Interviewer: The target is [ribosomal protein bS18]-alanine N-acetyltransferase from Hahella.

Its sequence is: MVAMTDTQQLQFRYMDDVDVSEVIANERSAYSHPWSEAVLRECLGGISECWVATMDKTIVGHGIISHVLDEGHLLNLCIGKSWQGQGLSHQFLIFLMSRLRELGVEKLFLEVRVSNEIAVALYKKHGFTQIGLRKAYYPAGSDREDAIVMAREIDSEIAQA

The starting minibinder is: LNLSFALNLSDEEMRLVYNIFDILEEMYDEVEAIKDEREKNGDDPDSPEAKIINRILRILERLMRLVARIIRFRILHGGGGGSFFAFFV

Predicted structure:
Amino acid sequence: MVAMTDTQQLQFRYMDDVDVSEVIANERSAYSHPWSEAVLRECLGGISECWVATMDKTIVGHGIISHVLDEGHLLNLCIGKSWQGQGLSHQFLIFLMSRLRELGVEKLFLEVRVSNEIAVALYKKHGFTQIGLRKAYYPAGSDREDAIVMAREIDSEIAQA
Amino acid sequence: LNLSFALNLSDEEMRLVYNIFDILEEMYDEVEAIKDEREKNGDDPDSPEAKIINRILRILERLMRLVARIIRFRILHGGGGGSFFAFFV
């Protein structure tokens, strides 16, 4: 557990049904193609772990992970627009990877839009490397956009800084 | 393998997919427990029985991963979104 040094600490907990409104608001603030409420509720009732990041009980972000045996997937990682630019995504990603390690995951996968250079840089900084490309994976208006498939090993080197 | 069919599954059909995953996971856990007990008892890891157990675990693993892929495909492509994250450092 990494402790914050100021009066506002980032905390993590499971997402609950009552959180959905705040989570969707953050999702819509951060993305041009946000998840629908229906998709989010399917994750809550399914095989995923749905987490929220909070500051003073306010939900500032959400993260959705899943795993099958030793393989994990990061399905969504979002910091609400009002709280971006403070390094919160780094802290949340470290937390989610640590959680996946507790679940026995040894390799973590994700997909990211090729145009999302900020996210790609974040994942590279956290040890992810590109392992593939999925052509026309994401909708992009009337067109489609490729996805970069990235992966990393989960080991004792998950940083807490 | 073409997973686009998952986008057209009803909510009831998706509940069946989740139930199949739960059944596979339960089966995996049971077979793995048998393997673990045999190892604790010093049973021969090269016996025909051990080889069958390992083969079953591999099949179950592949099925669980396939069903999970179907679920992930629907989540990532089916909810009207498509973009499932962006954020700022």

Designer: All structures and binding effects here are computed rather than measured, so they may be mistaken.

Interviewer: What comes of F to Y at position 87, in the binder's tail loop?

Designer: Predicted binding is about the same, so the starting design remains the parent, the one each candidate is built on. F87 rests against target S89, A119 and Y123, while the more polar tyrosine only grazes Q84 and I118. Those original contacts appear dispensable.

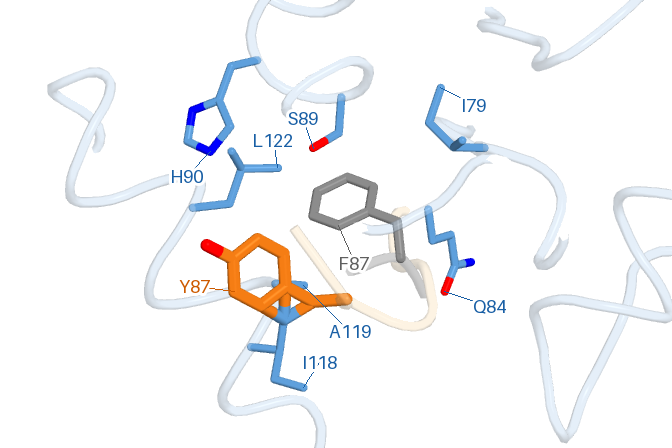
F to Y at position 87, with the old side chain gray, the new one orange, and target residues including Q84, S89 and I118 blue. Dashes in these pictures mark polar contacts in a single prediction; the text goes by what most predictions agree on, which may be fewer bonds.

Interviewer: And G to V at position 82, in the same loop?

Designer: There is no real change in predicted binding, and the parent stays. Glycine skims target H33, R113, Y138 and P139. Valine settles against target W35, a hydrophobic contact that brings no evident benefit.

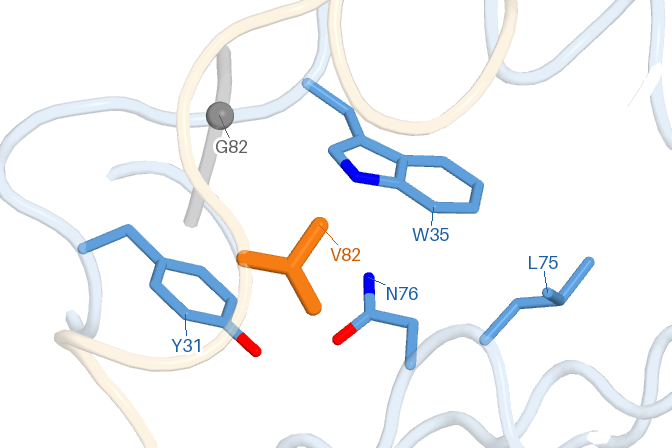
G to V at position 82, the old binder overlaid on the new pose, near target Y31 and W35.

Interviewer: What about H to N at position 77, in helix 3?

Designer: Predicted binding holds level, so histidine stays. It lies against target Y137 and hydrogen bonds to its backbone, whereas asparagine bonds to target R144. One polar attachment may simply replace another.

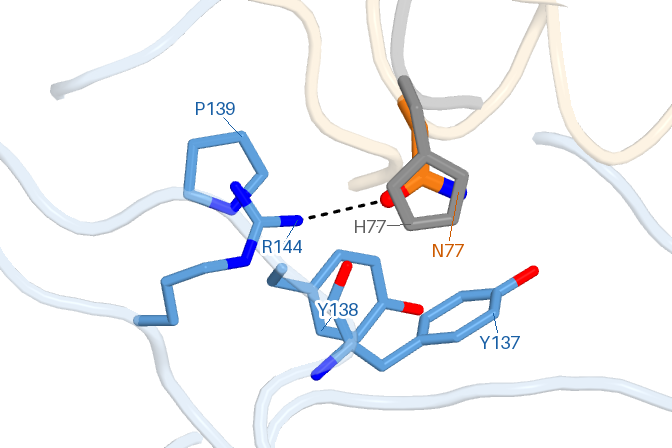
H to N at position 77, with target Y137 and R144.

Interviewer: Suppose the tail takes S to G at position 83, F to P at position 84 and F to D at position 85.

Designer: The candidate matches the parent in predicted binding and is set aside. Position 83 touches lightly either way. Proline engages more than F84, meeting target L74, L75 and E111, with a backbone hydrogen bond to Y123. Aspartate keeps target Y31 but gives up the hydrophobic L77 and A119. These changes may cancel, or matter little.

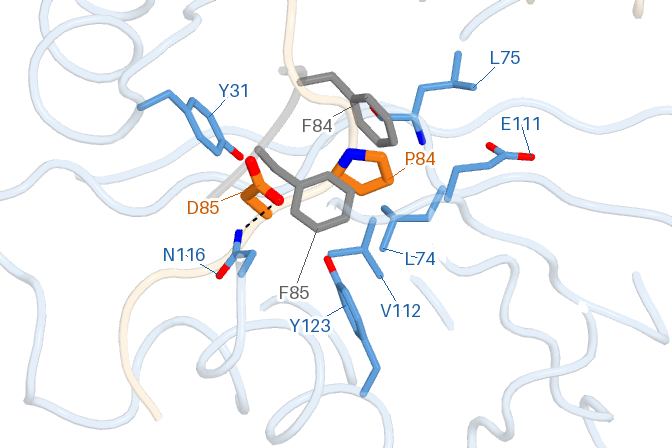
F to D at position 85 and F to P at position 84, with target Y31, L75 and Y123.

Interviewer: How does R to W at position 74, in helix 3, fare?

Designer: Predicted binding is much weaker, so arginine stays. Tryptophan leans on target V39 and E42 but cannot replace arginine's salt bridge to E42. The binder also shifts, and its Y18 loses hold of E42. The lost charge and the bulky ring probably both contribute.

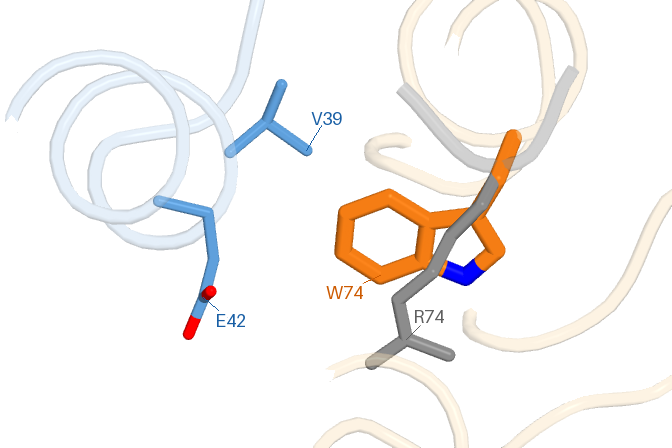
R to W at position 74, beside target V39 and E42.

Interviewer: And A to H at position 68, on that helix?

Designer: Predicted binding is stronger, and this candidate becomes the parent. Alanine scarcely reaches target I47 and V68. Histidine nestles against both, adds target H67 and H73, and hydrogen bonds to S66. Nearby, binder M64 and R65 gain contact with target L69. The ring seems to fill unused space while giving the serine a polar partner.

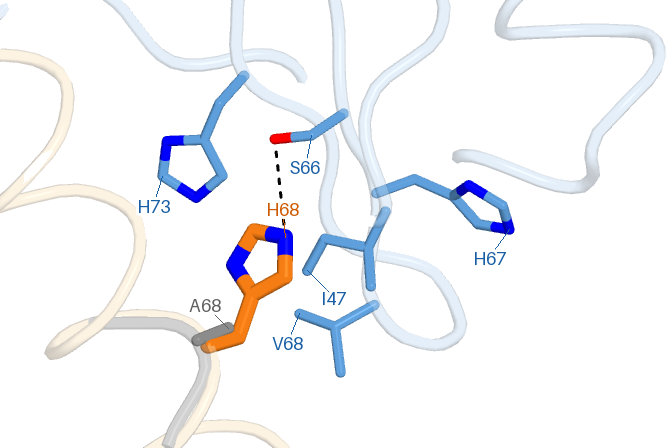
A to H at position 68, among target I47, S66, H67, V68 and H73.

Interviewer: What happens with E to W at position 61, R to L at position 65 and F to T at position 85?

Designer: Predicted binding weakens sharply, and none is kept. In helix 3, leucine still touches target V68 but loses arginine's salt bridges to D70 and E71, while tryptophan spreads over target V68, L69 and E71. In the tail, threonine trades target A119 and L122 for Y31. Leaving those acids without a positive partner is a plausible cause, though no substitution is isolated.

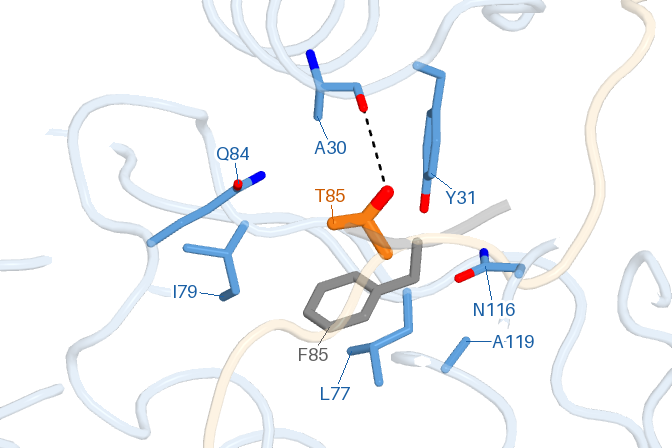
F to T at position 85, with target Y31 and A119.

Interviewer: Take F to Y at position 85, A to Y at position 86 and F to I at position 88.

Designer: Binding is predicted to be much the same, so the parent stands. The pose moves and all three new residues gather on target Y31, with Y85 hydrogen bonding to it and leaving target A119 and L122. Clustering around that aromatic ring offers no apparent advantage.

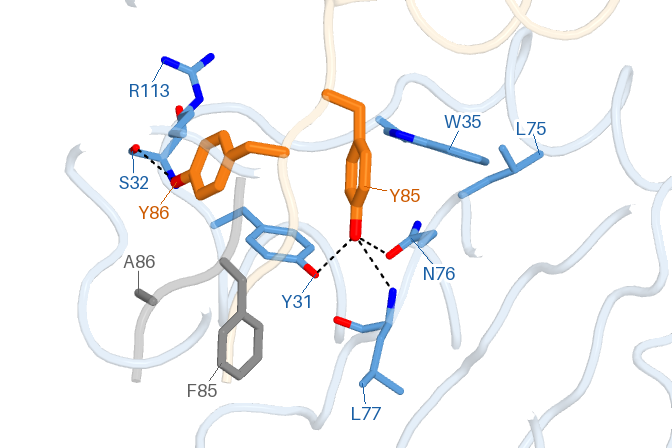
F to Y at position 85 and A to Y at position 86, the old binder overlaid on the new pose, near target Y31 and W35.

Interviewer: What of Y to L at position 18, E to D at position 61 and R to E at position 65?

Designer: This candidate has far weaker predicted binding and is dropped. Y18, in helix 2, hydrogen bonds to target E42 and covers G46 and I47; leucine merely brushes I47. D61 keeps target L69, but E65 replaces the salt bridges with a negative charge near target E71. Both the missing tyrosine and the charge reversal could be responsible.

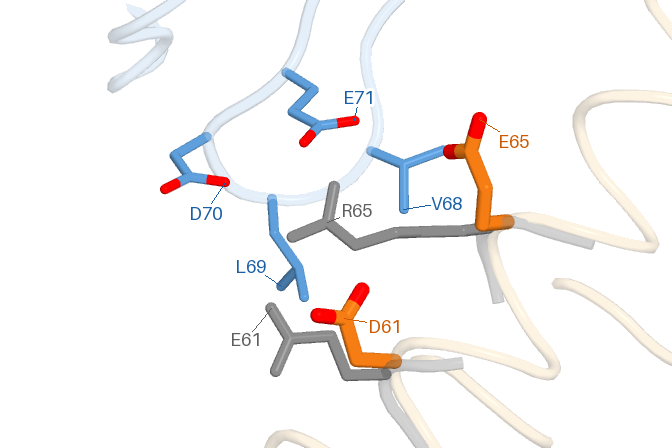
R to E at position 65 and E to D at position 61, with target L69, D70 and E71.

Interviewer: And F to V at position 87?

Designer: Predicted binding hardly moves, and phenylalanine stays. In this parent it contacts target I118, while valine reaches S89 and L122 as well. The extra tail contacts seem to count for little.

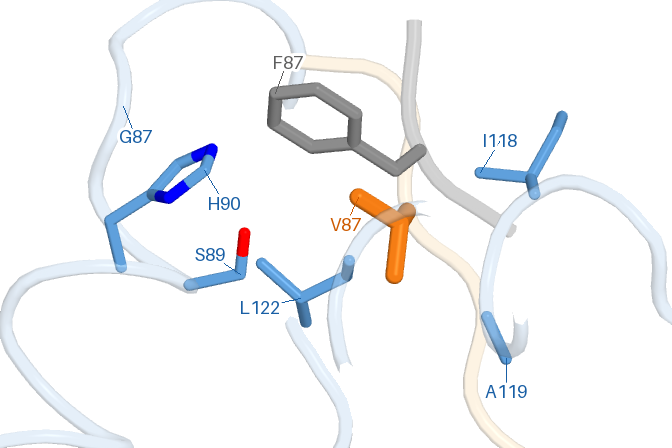
F to V at position 87, near target S89, I118 and L122.

Interviewer: How about R to L at position 74?

Designer: Weaker binding is predicted, so the parent is retained. Leucine makes no lasting contact, and the salt bridge to target E42 disappears. Binder D11 also ends up near that like-charged acid. As with tryptophan, a hydrophobic side chain seems a poor replacement for the charge pair.

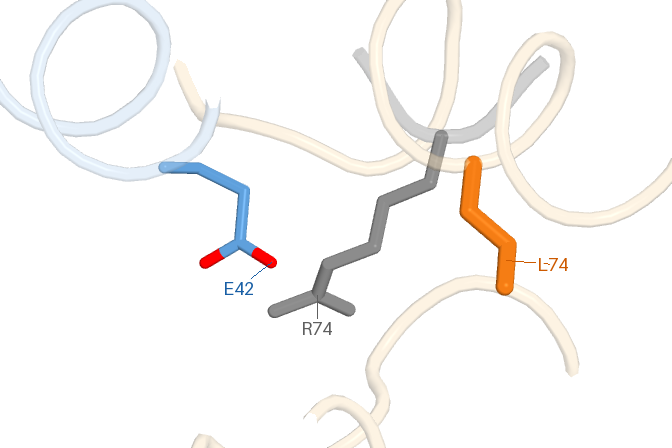
R to L at position 74, with target E42.

Interviewer: What follows from D to R at position 22, G to R at position 82 and F to V at position 88?

Designer: Predicted binding strengthens, and all three pass into the new parent. D22, in helix 2, has no stable contact, whereas arginine hydrogen bonds to the backbone of target G45 and G46 in a shifted pose. Positions 82 and 88 touch only lightly before and after. Arginine's reach and hydrogen bond donors suit backbone carbonyls, making R22 a plausible explanation, but its effect cannot be separated from the others.

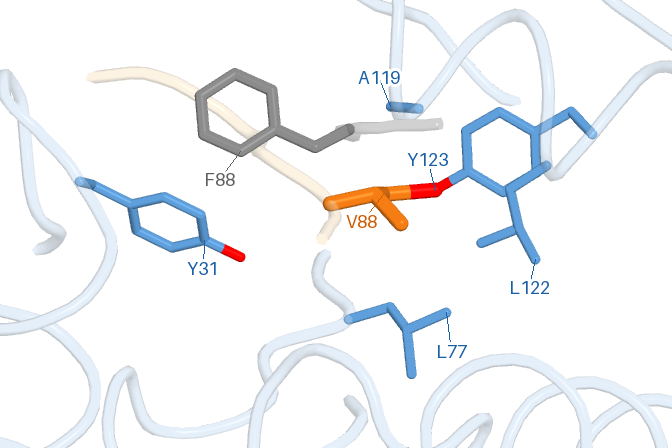
F to V at position 88, the old binder overlaid on the new pose, near target Y31 and L77.

Interviewer: Consider F to Y at position 85, V to I at position 88 and V to H at position 89.

Designer: Predicted binding is essentially unchanged, and the parent stays. The pose shifts, position 85 leaves target H33, and positions 88 and 89 lose their faint contacts. That none holds on to the target suggests this stretch contributes little.

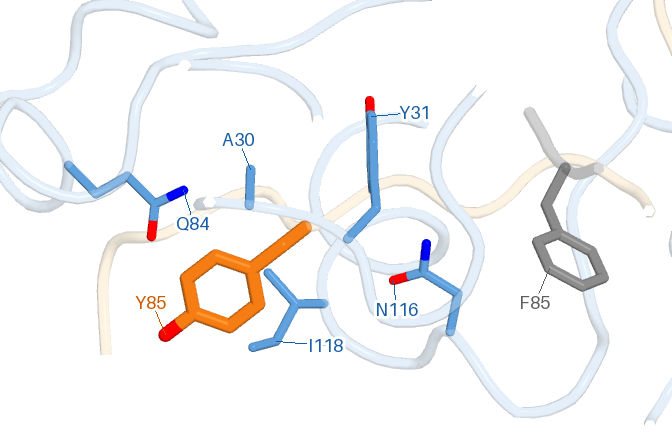
F to Y at position 85, the old binder overlaid on the new pose, with target Y31, Q84 and N116.

Interviewer: And E to P at position 61, M to D at position 64 and F to Y at position 85?

Designer: The prediction is much weaker binding, so these are discarded. Proline still meets target L69 but may distort helix 3. Aspartate loses methionine's contact with target L69 and puts a charge against hydrophobic V68. Y85 leaves target H33, and the binder shifts, losing its R22 hydrogen bonds. Since Y85 is tolerated in other candidates, suspicion falls on the helix substitutions.

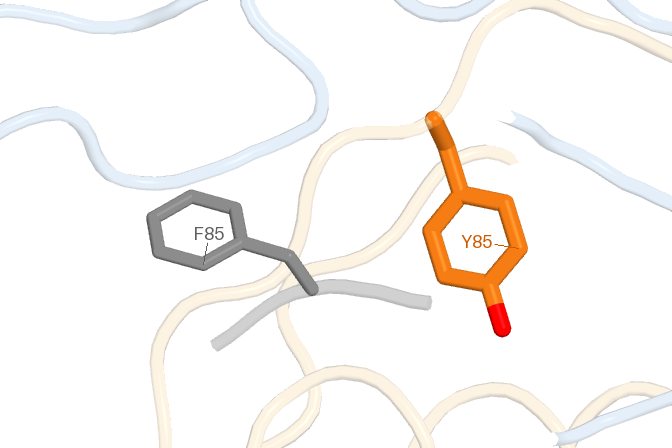
F to Y at position 85, the old binder overlaid on the new pose, with no target residue near enough to draw.

Interviewer: What about F to P at position 84, F to I at position 87 and V to I at position 88?

Designer: Predicted binding stays comparable, and the parent is kept. Positions 84 and 87 remain in glancing contact. I88 sits more firmly on target Y31 than valine does and forms a hydrogen bond between its backbone and that of target L77, yet even this brings no clear gain.

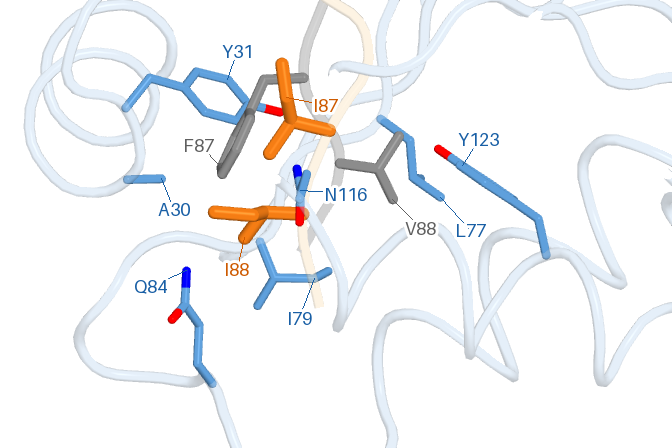
V to I at position 88 and F to I at position 87, with target Y31, L77 and N116.

Interviewer: How does F to L at position 21, in helix 2, turn out?

Designer: Predicted binding is far weaker, so phenylalanine stays. Its ring spans target I47 and V68, while leucine reaches only I47. Binder R22 also loses its bonds to target G45 and G46. The ring probably braces the helix across both patches, so hydrophobicity alone seems insufficient.

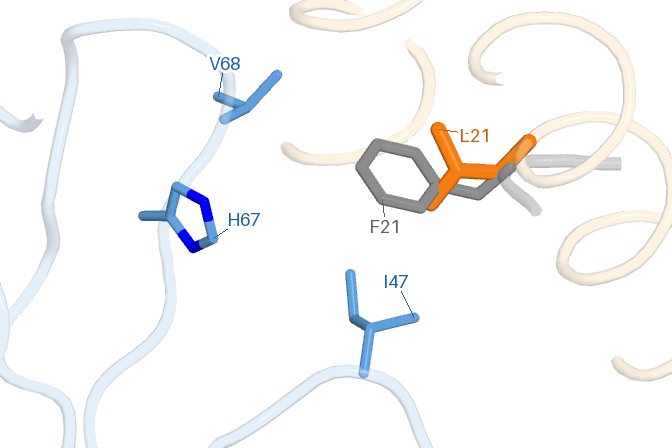
F to L at position 21, with target I47, H67 and V68.

Interviewer: And R to E at position 74?

Designer: It weakens predicted binding and is not kept. The salt bridge to target E42 is gone, glutamate finds no steady partner, and the pose moves. A new salt bridge from binder R72 to target E111 apparently fails to compensate.

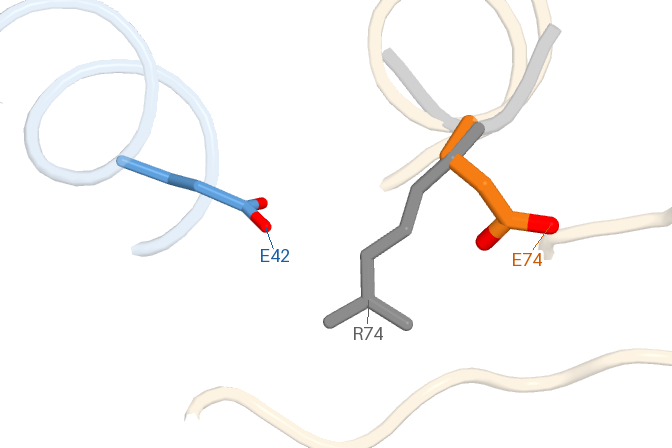
R to E at position 74, with target E42.

Interviewer: What comes of E to K at position 61, R to K at position 82 and F to A at position 87?

Designer: Predicted binding is about equal, leaving the parent in place. K61 keeps the contact with target L69 and removes a like charge near D70, with no evident reward. K82 loses arginine's slight touch on target S36, and position 87 remains marginal.

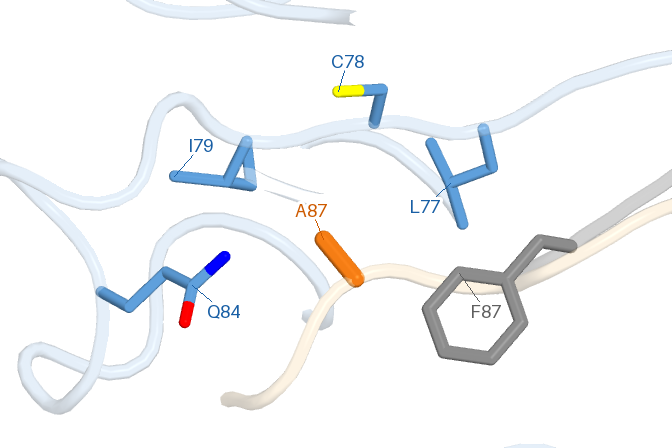
F to A at position 87, the old binder overlaid on the new pose, near target L77 and C78.

Interviewer: Which design is best overall?

Designer: The one combining A to H at position 68, D to R at position 22, G to R at position 82 and F to V at position 88. Its predicted binding is much stronger than the starting design's, and its interface is modelled with confidence.

Its sequence is: LNLSFALNLSDEEMRLVYNIFRILEEMYDEVEAIKDEREKNGDDPDSPEAKIINRILRILERLMRLVHRIIRFRILHGGGGRSFFAFVV

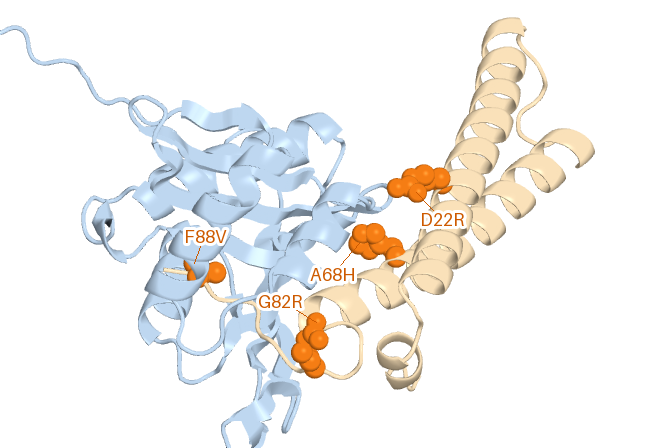
The whole final complex, with the target pale blue, the binder pale orange, and side chains that differ from the start as orange spheres.

Interviewer: So what does this target want from a binder?

Designer: The predictions favor two helices covering target I47, V68 and L69, with polar partners around that hydrophobic core. Binder position 21 prefers an aromatic ring spanning target I47 and V68, and position 68 a histidine that fills space and bonds to target S66. Position 74 favors a positive charge for target E42, since all three replacements weaken predicted binding.

Evidence from combined substitutions is less certain. It points to binder Y18 for target E42 and I47, R22 for the target backbone at G45 and G46, hydrophobic M64 for target V68 and L69, and positive R65 for target D70 and E71. Binder R72 and I75 also sit in the modelled interface, against target H73 and W35 respectively, but are never varied.

The predictions argue against removing the arginines that face the target's acids, shrinking the aromatic residues at positions 18 and 21, and probably putting proline or a buried acid into helix 3. Reworking only the tail, from position 82 to 89, changes contacts readily but leaves predicted binding about where it is.